A loop glutamate, met by both the VH and VL chains of an antibody Fv, marked this site on Caenorhabditis elegans vitellogenin-1 (vit-1).

Target: SVCKVQKNQIRTFDDVLYNTPLTTCYSLIAKDCSEEPTFAVLSKKTEKNSEEMIIKVIRGEQEIVAQLQNEEIRVKVDGKKILSEDYSAHQIERLGESDIVIELPEGEVRFDGYTIKTQLPSYSRKNQLCGLCGNNDDESTNEFYTSDNTETKDIEEFHRSYLLKNEECE

Starting Fv: VH: EVQLVQSGAEVKKPGSSVKVSCKASGGTFSIYVISWVRQAPGQGLEWMGVIRPIFGKAYYAQKFQGRVTITADESTSTAYMELSSLRSEDTAVYYCARSPNYRTAFDYWGQGTLVTVSS VL: NFMLTQPHSVSESPGKTVTISCTRSSGSIASDYVQWYQQRPGSAPTTVIYEDNERPSGVPDRFSGSIDSSSNSASLTISGLKTEDEADYYCQSYDSSNHGWVFGGGTKLTVL

Predicted complex (target, then binder):
């Protein structure tokens, strides 16, 4: 299953397409919400009117932040900038000048500054995923679960529940 | 501005439990890492355990494994530390502290909570 | 897991320089950043050095940190000692094998 975030739209793991204008605050894209979480994928816009994003991947005890700068992907691991020759030591692969893959325990995240593709096996973590990418339950019905696991028909409420607002972002 | 505010001082009897709270304001609670550190009178700093609220998974120093429980409530931006089977040696000031991730310095500390264990 | 060993106490005269050591018992001191904290009596600790040798805003430049891989140690150096530098100092580093932080035993600095 693949979740795709691009151009203010999300196509979920269950193939549901909806508009969600990400903000300069981090939003939870996809997370392992099992009793033993292994990863979280978050994203924000670089600016209010940009389609360019910053991605944050929390993988166990590592935090990986990537963004496009000067047409080239820049990667930080735990706040420290790393060079492309060090990517493999952190289970990151450079596919091109502006394109990387970050390994997850049972999948991967591909990112190029404008598109986030989270790919997980279709058989894993059914109903144990949460975030804007949905729960990967093979249901394409209009069911959205907020961050407190409450079903809602309101897309705005759904989106707002995964937004990490603070005083310094909008 | 980030601020960590802890619950007030407690006096406990041996064999009981204590639960100390740490409420964060300013900044994004869920993606930071919260540690608990204690200091017995006249002694050094002793790390007890840690949680990253967005995961809810806690890790504990081996000395406290089985007696300490660390939790976090994202909706109230509050972390908790509960220490059970209290002994007189557990008399200490208990601090919560925040770091941006696992490998960086604690950038903010709570004011400390004195827990006194006496019969 | 590893330990961080500091001298129990150090003393030096005002205006002089003191160095407080922090020796790692196993694995490399360079494996993770070393932090240094200052604690005055009755107060919570505050950071004086992070990421081995960086100073937070407001910490005087007479405080410096360094790493010596050959002795497997970190050092906090305080030059131009002032009486307000009297405090306990703790080094700290991360232990990935135990998913946690290790503090040194602490060093009491006396300015005579």

All structures were models, and every effect on binding was predicted from them, not measured. Numbering ran sequentially along each chain, and residues without a VH or VL label belonged to the target.

At the start, that glutamate, Glu61, touched VH Tyr102 and hydrogen-bonded to VL Tyr94 and VL His99. VH Phe55 lay on a largely nonpolar patch including Pro37, Phe39, Ala40 and Ile58. Each variant was compared with its parent, the best design up to that point.

VH I54Y with VH Y59H gave a large predicted loss. VH Ile54 had packed against Lys31 and Leu42, with a backbone hydrogen bond to Lys31, while VH Tyr59 only grazed Glu61. The variant could not be placed reliably, so crowding by the new tyrosine remained a guess.

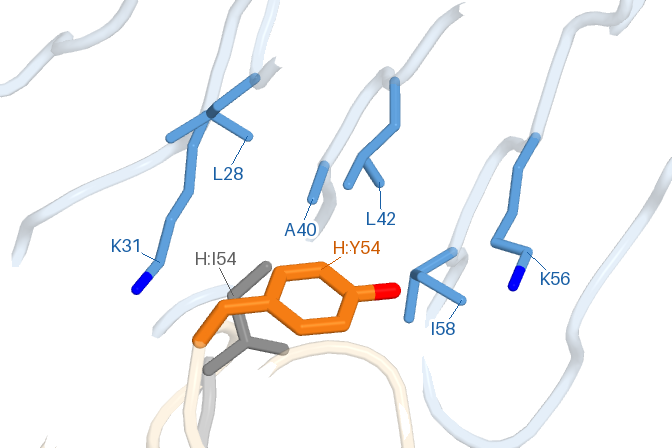
VH I54Y, with the old side chain gray, the new one orange, and target residues including Lys31 and Leu42 blue. Dashes in these pictures mark polar contacts in a single prediction; the text goes by what most predictions agree on, which may be fewer bonds.

Paired, VH Y59N and VH R103W underperformed badly in silico. VH Arg103 had formed a salt bridge with Asp78, which neutral tryptophan could not reproduce, but no dependable model of the complex emerged to show the consequences.

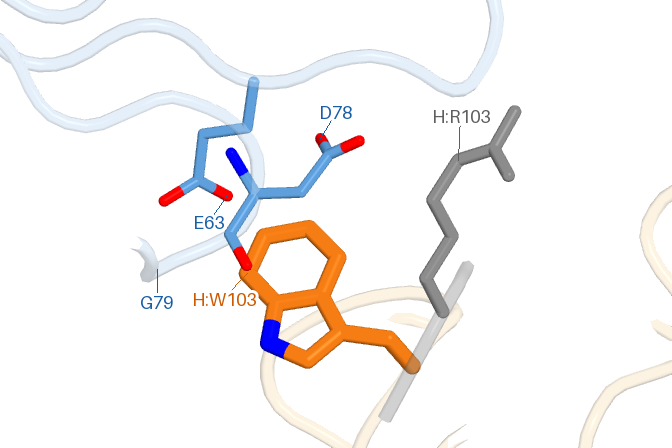
VH R103W beside target Glu63, Asp78 and Gly79.

Combining VH Y59N with VL S96Y produced a large predicted gain, and both mutations entered the parent. VH Asn59 still only brushed Glu61, and VL residue 96 had no consistent contact before or after. Elsewhere, VH Arg52 gained a salt bridge to Glu63, VH Lys57 packed against Glu36, and VH Asn101 hydrogen-bonded to the Asp78 backbone. The benefit therefore seemed indirect. It also made VH R103W the likelier cause of the preceding loss.

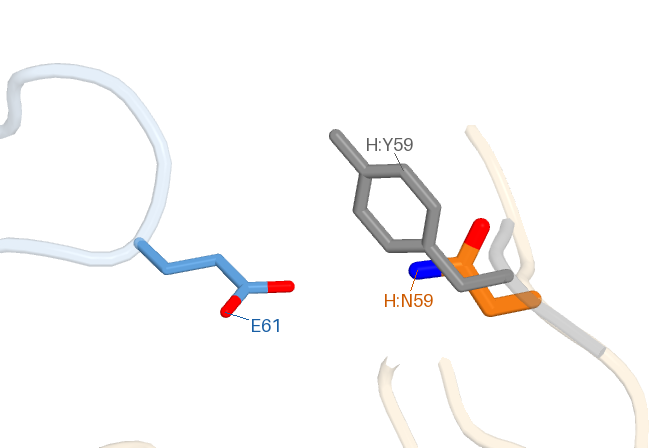
VH Y59N with target Glu61.

VH K57Y underperformed the new parent in silico. The lysine had made a salt bridge with Glu36, whereas tyrosine found no lasting partner. The neighbouring VH Arg52 bridge to Glu63 also disappeared, suggesting that the positive charge helped seat CDR-H2.

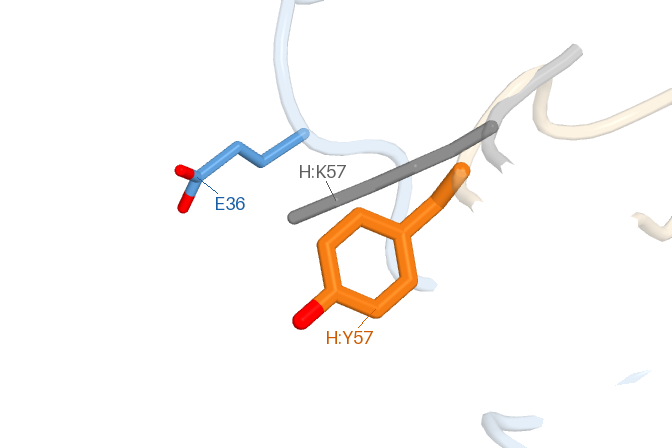
VH K57Y with target Glu36.

VH T28I left the prediction essentially unchanged and was not kept. Threonine had touched Leu164 and hydrogen-bonded to Asn166; isoleucine packed against Tyr26 and Leu164. Added nonpolar contact may have offset the missing hydroxyl.

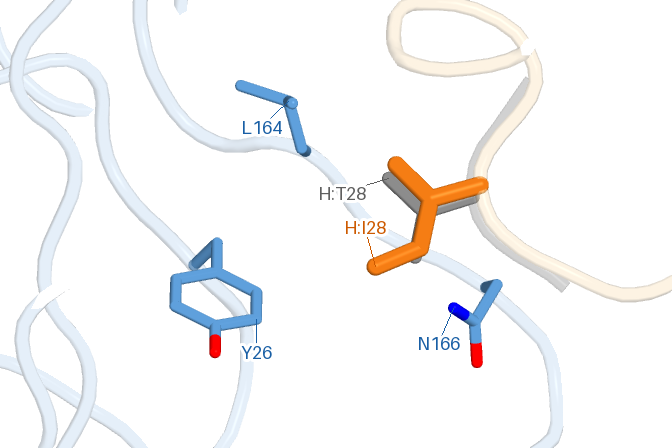
VH T28I among target Tyr26, Leu164 and Asn166.

Together, VH T28Y, VH A105P and VL W101Y yielded a predicted gain and were carried forward. VH Tyr28 packed against Tyr26, Leu164 and Asn166 and hydrogen-bonded to the Tyr26 backbone, offering a broader surface than threonine while keeping a polar group. VH Ile31 also reached Leu164, and VH Ser75 gained a backbone hydrogen bond to Lys165. The other two mutated positions had no persistent target contact before or after, though their share of the gain could not be separated.

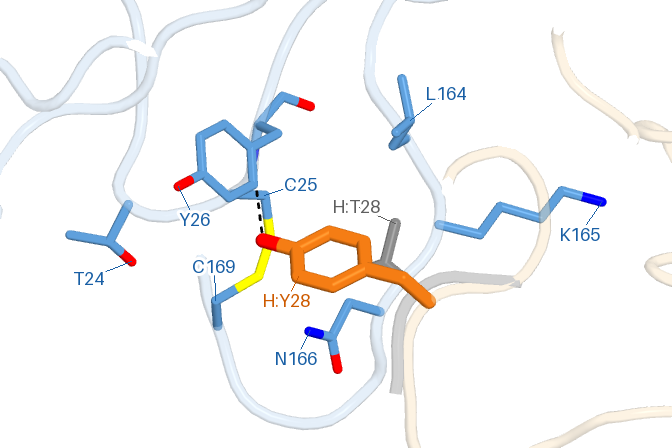
VH T28Y with target residues including Tyr26, Leu164, Lys165 and Asn166.

VH I54W alone caused a large predicted loss. Tryptophan kept the Lys31 and Leu42 contacts and added Leu28, Ala40 and Leu164, but VH Tyr28 lost its hold on Tyr26 and VH Ile31 left Leu42. The bulky ring apparently displaced its neighbours, a reading consistent with the earlier VH I54Y variant.

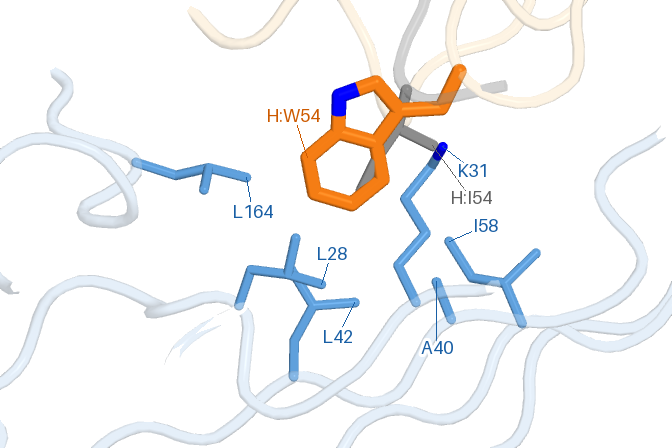
VH I54W with target residues including Leu28, Lys31, Ala40, Leu42 and Leu164.

With VL Y96R, predicted binding stayed about level, and the parent was retained. The tyrosine, which by now rested against Glu61, gave way to an arginine with no stable contact. Gains and losses elsewhere in the interface may have cancelled.

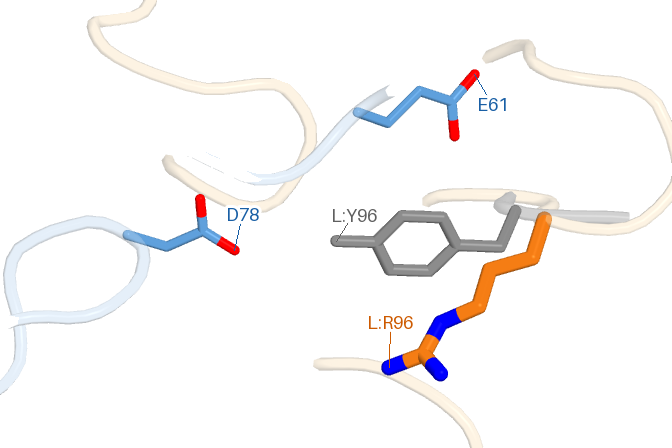
VL Y96R with target Glu61 and Asp78.

The variant carrying VH Y28F, VH P105A and VL Y101W underperformed by a wide margin in silico. Lacking the hydroxyl, VH Phe28 still touched Tyr26 but lost the hydrogen bond to its backbone, along with the Leu164 and Asn166 contacts. The hydroxyl plausibly anchored the ring, although the two reversions, neither in steady contact with the target, could also have mattered.

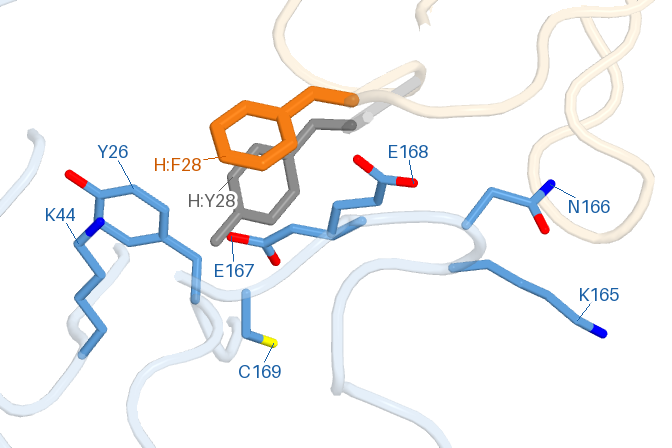
VH Y28F with target residues including Tyr26 and Asn166.

VH I31L plus VL Y96R brought a slight predicted gain, and this variant became the parent. VH Leu31 kept Leu42, Lys56 and Leu164 but released Ile58, while VL Arg96 again gave up the Glu61 contact. VL Tyr33 gained packing against Lys80. Because VL Y96R alone had been neutral, leucine's different branching probably supplied the small advantage, at least alongside that arginine.

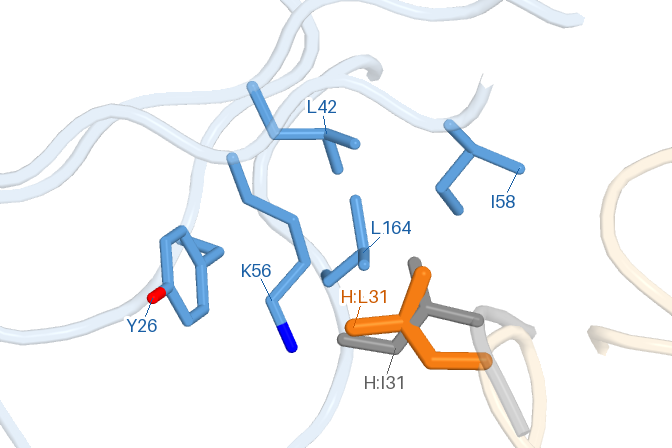
VH I31L among target Tyr26, Leu42, Lys56, Ile58 and Leu164.

The reversions VH L31I, VL R96Y and VL Y101W led to a predicted loss. Isoleucine added Tyr26 and Ile58 to leucine's contacts, but VH Ile54 traded packing on Leu42 for Lys31. Neither VL position engaged the target consistently, and the contacts offered no clear cause.

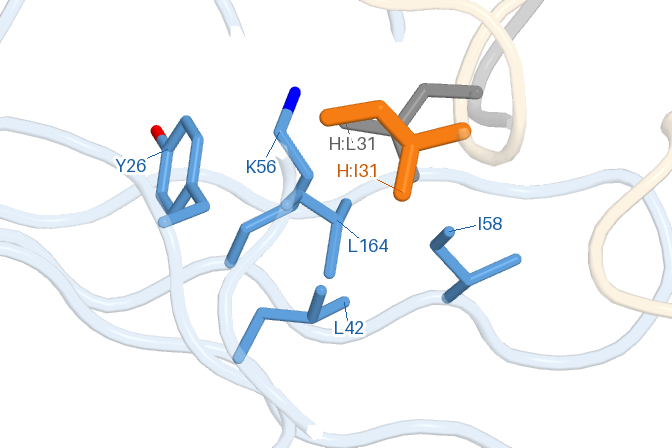
VH L31I with target Tyr26, Leu42, Lys56, Ile58 and Leu164.

VL N98L with VL Y101W slightly underperformed in silico. Neither position held a regular target contact in either form, leaving the result unexplained.

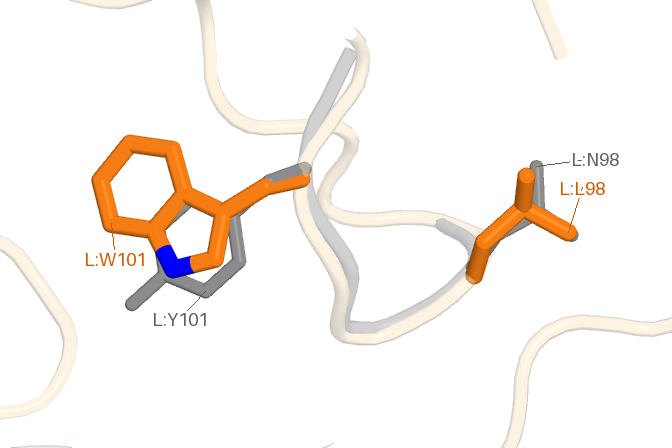
VL N98L and VL Y101W, with no target residue near enough to draw.

VH R103Y made no appreciable predicted difference and was set aside. In this parent the arginine only skimmed Glu61 and Asp78, so there was presumably little to lose. Tyrosine packed against both, while VH Asn101 exchanged its Glu63 contact for a hydrogen bond to the Asp78 backbone.

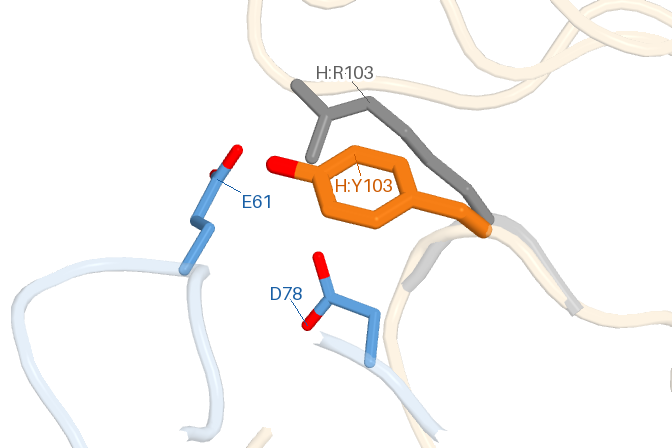
VH R103Y beside target Glu61 and Asp78.

For VH L31I with VH P100E, the result was a slight predicted loss. Isoleucine regained Ile58, and the glutamate just reached Glu63, where proline had made no stable contact. VH Asn101 lost its packing against Glu63, as did VL Tyr33 against Lys80. Like-charge repulsion, a looser CDR-H3 or the removal of leucine could each have contributed.

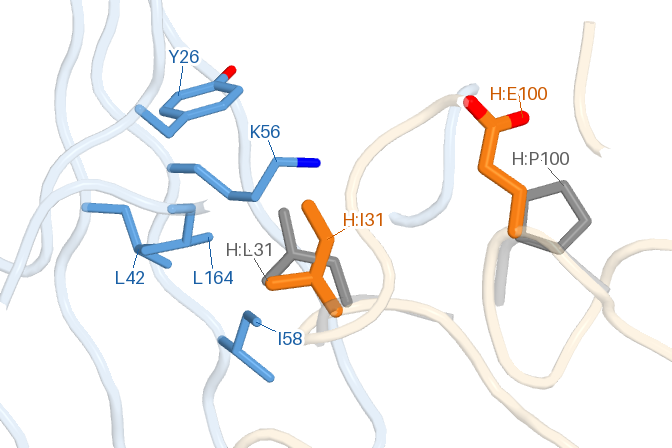
VH L31I and VH P100E, with target Tyr26, Leu42, Lys56, Ile58 and Leu164.

The best design carried VH T28Y, I31L, Y59N and A105P with VL S96R and W101Y, and it far outperformed the starting Fv in silico.

Final Fv: VH: EVQLVQSGAEVKKPGSSVKVSCKASGGYFSLYVISWVRQAPGQGLEWMGVIRPIFGKANYAQKFQGRVTITADESTSTAYMELSSLRSEDTAVYYCARSPNYRTPFDYWGQGTLVTVSS VL: NFMLTQPHSVSESPGKTVTISCTRSSGSIASDYVQWYQQRPGSAPTTVIYEDNERPSGVPDRFSGSIDSSSNSASLTISGLKTEDEADYYCQSYDRSNHGYVFGGGTKLTVL

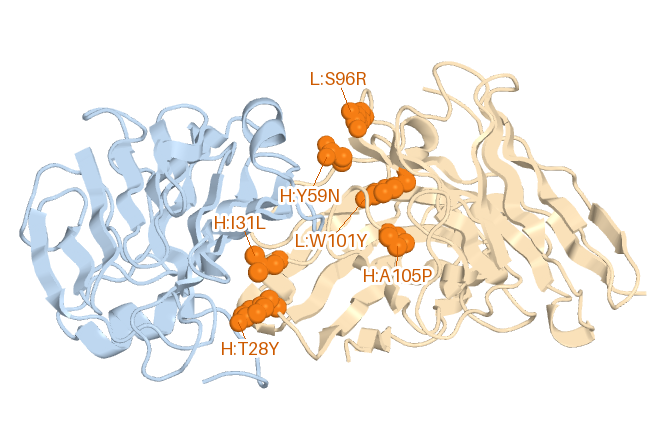
The whole final complex, with the target pale blue, the binder pale orange, and side chains changed from the start as orange spheres.

Overall, the predictions favored a nonpolar centre of VH Leu31, VH Ile54 and VH Phe55 over the strands bearing Phe39, Ala40, Leu42 and Ile58. Beside it, they favored a ring with a hydroxyl, VH Tyr28, against Tyr26 and Leu164. Complementary charges surrounded this centre: VH Lys57 met Glu36, VH Arg52 met Glu63, and VL Glu51 met Lys80, while VL Tyr94 and VL His99 supplied hydrogen bonds to Glu61. VH Asn59, VH Pro105 and VL Tyr101 accompanied gains with little direct contact, though none was tested alone.

The changes to avoid were large aromatics at VH position 54 and loss of the VH Lys57 charge. Less certainly, because they appeared only in combinations, the predictions also disfavored VH Phe28, VH Trp103, VH Glu100 and a return to VL Trp101. Extra contact from one side chain was no advantage when its neighbours lost their own.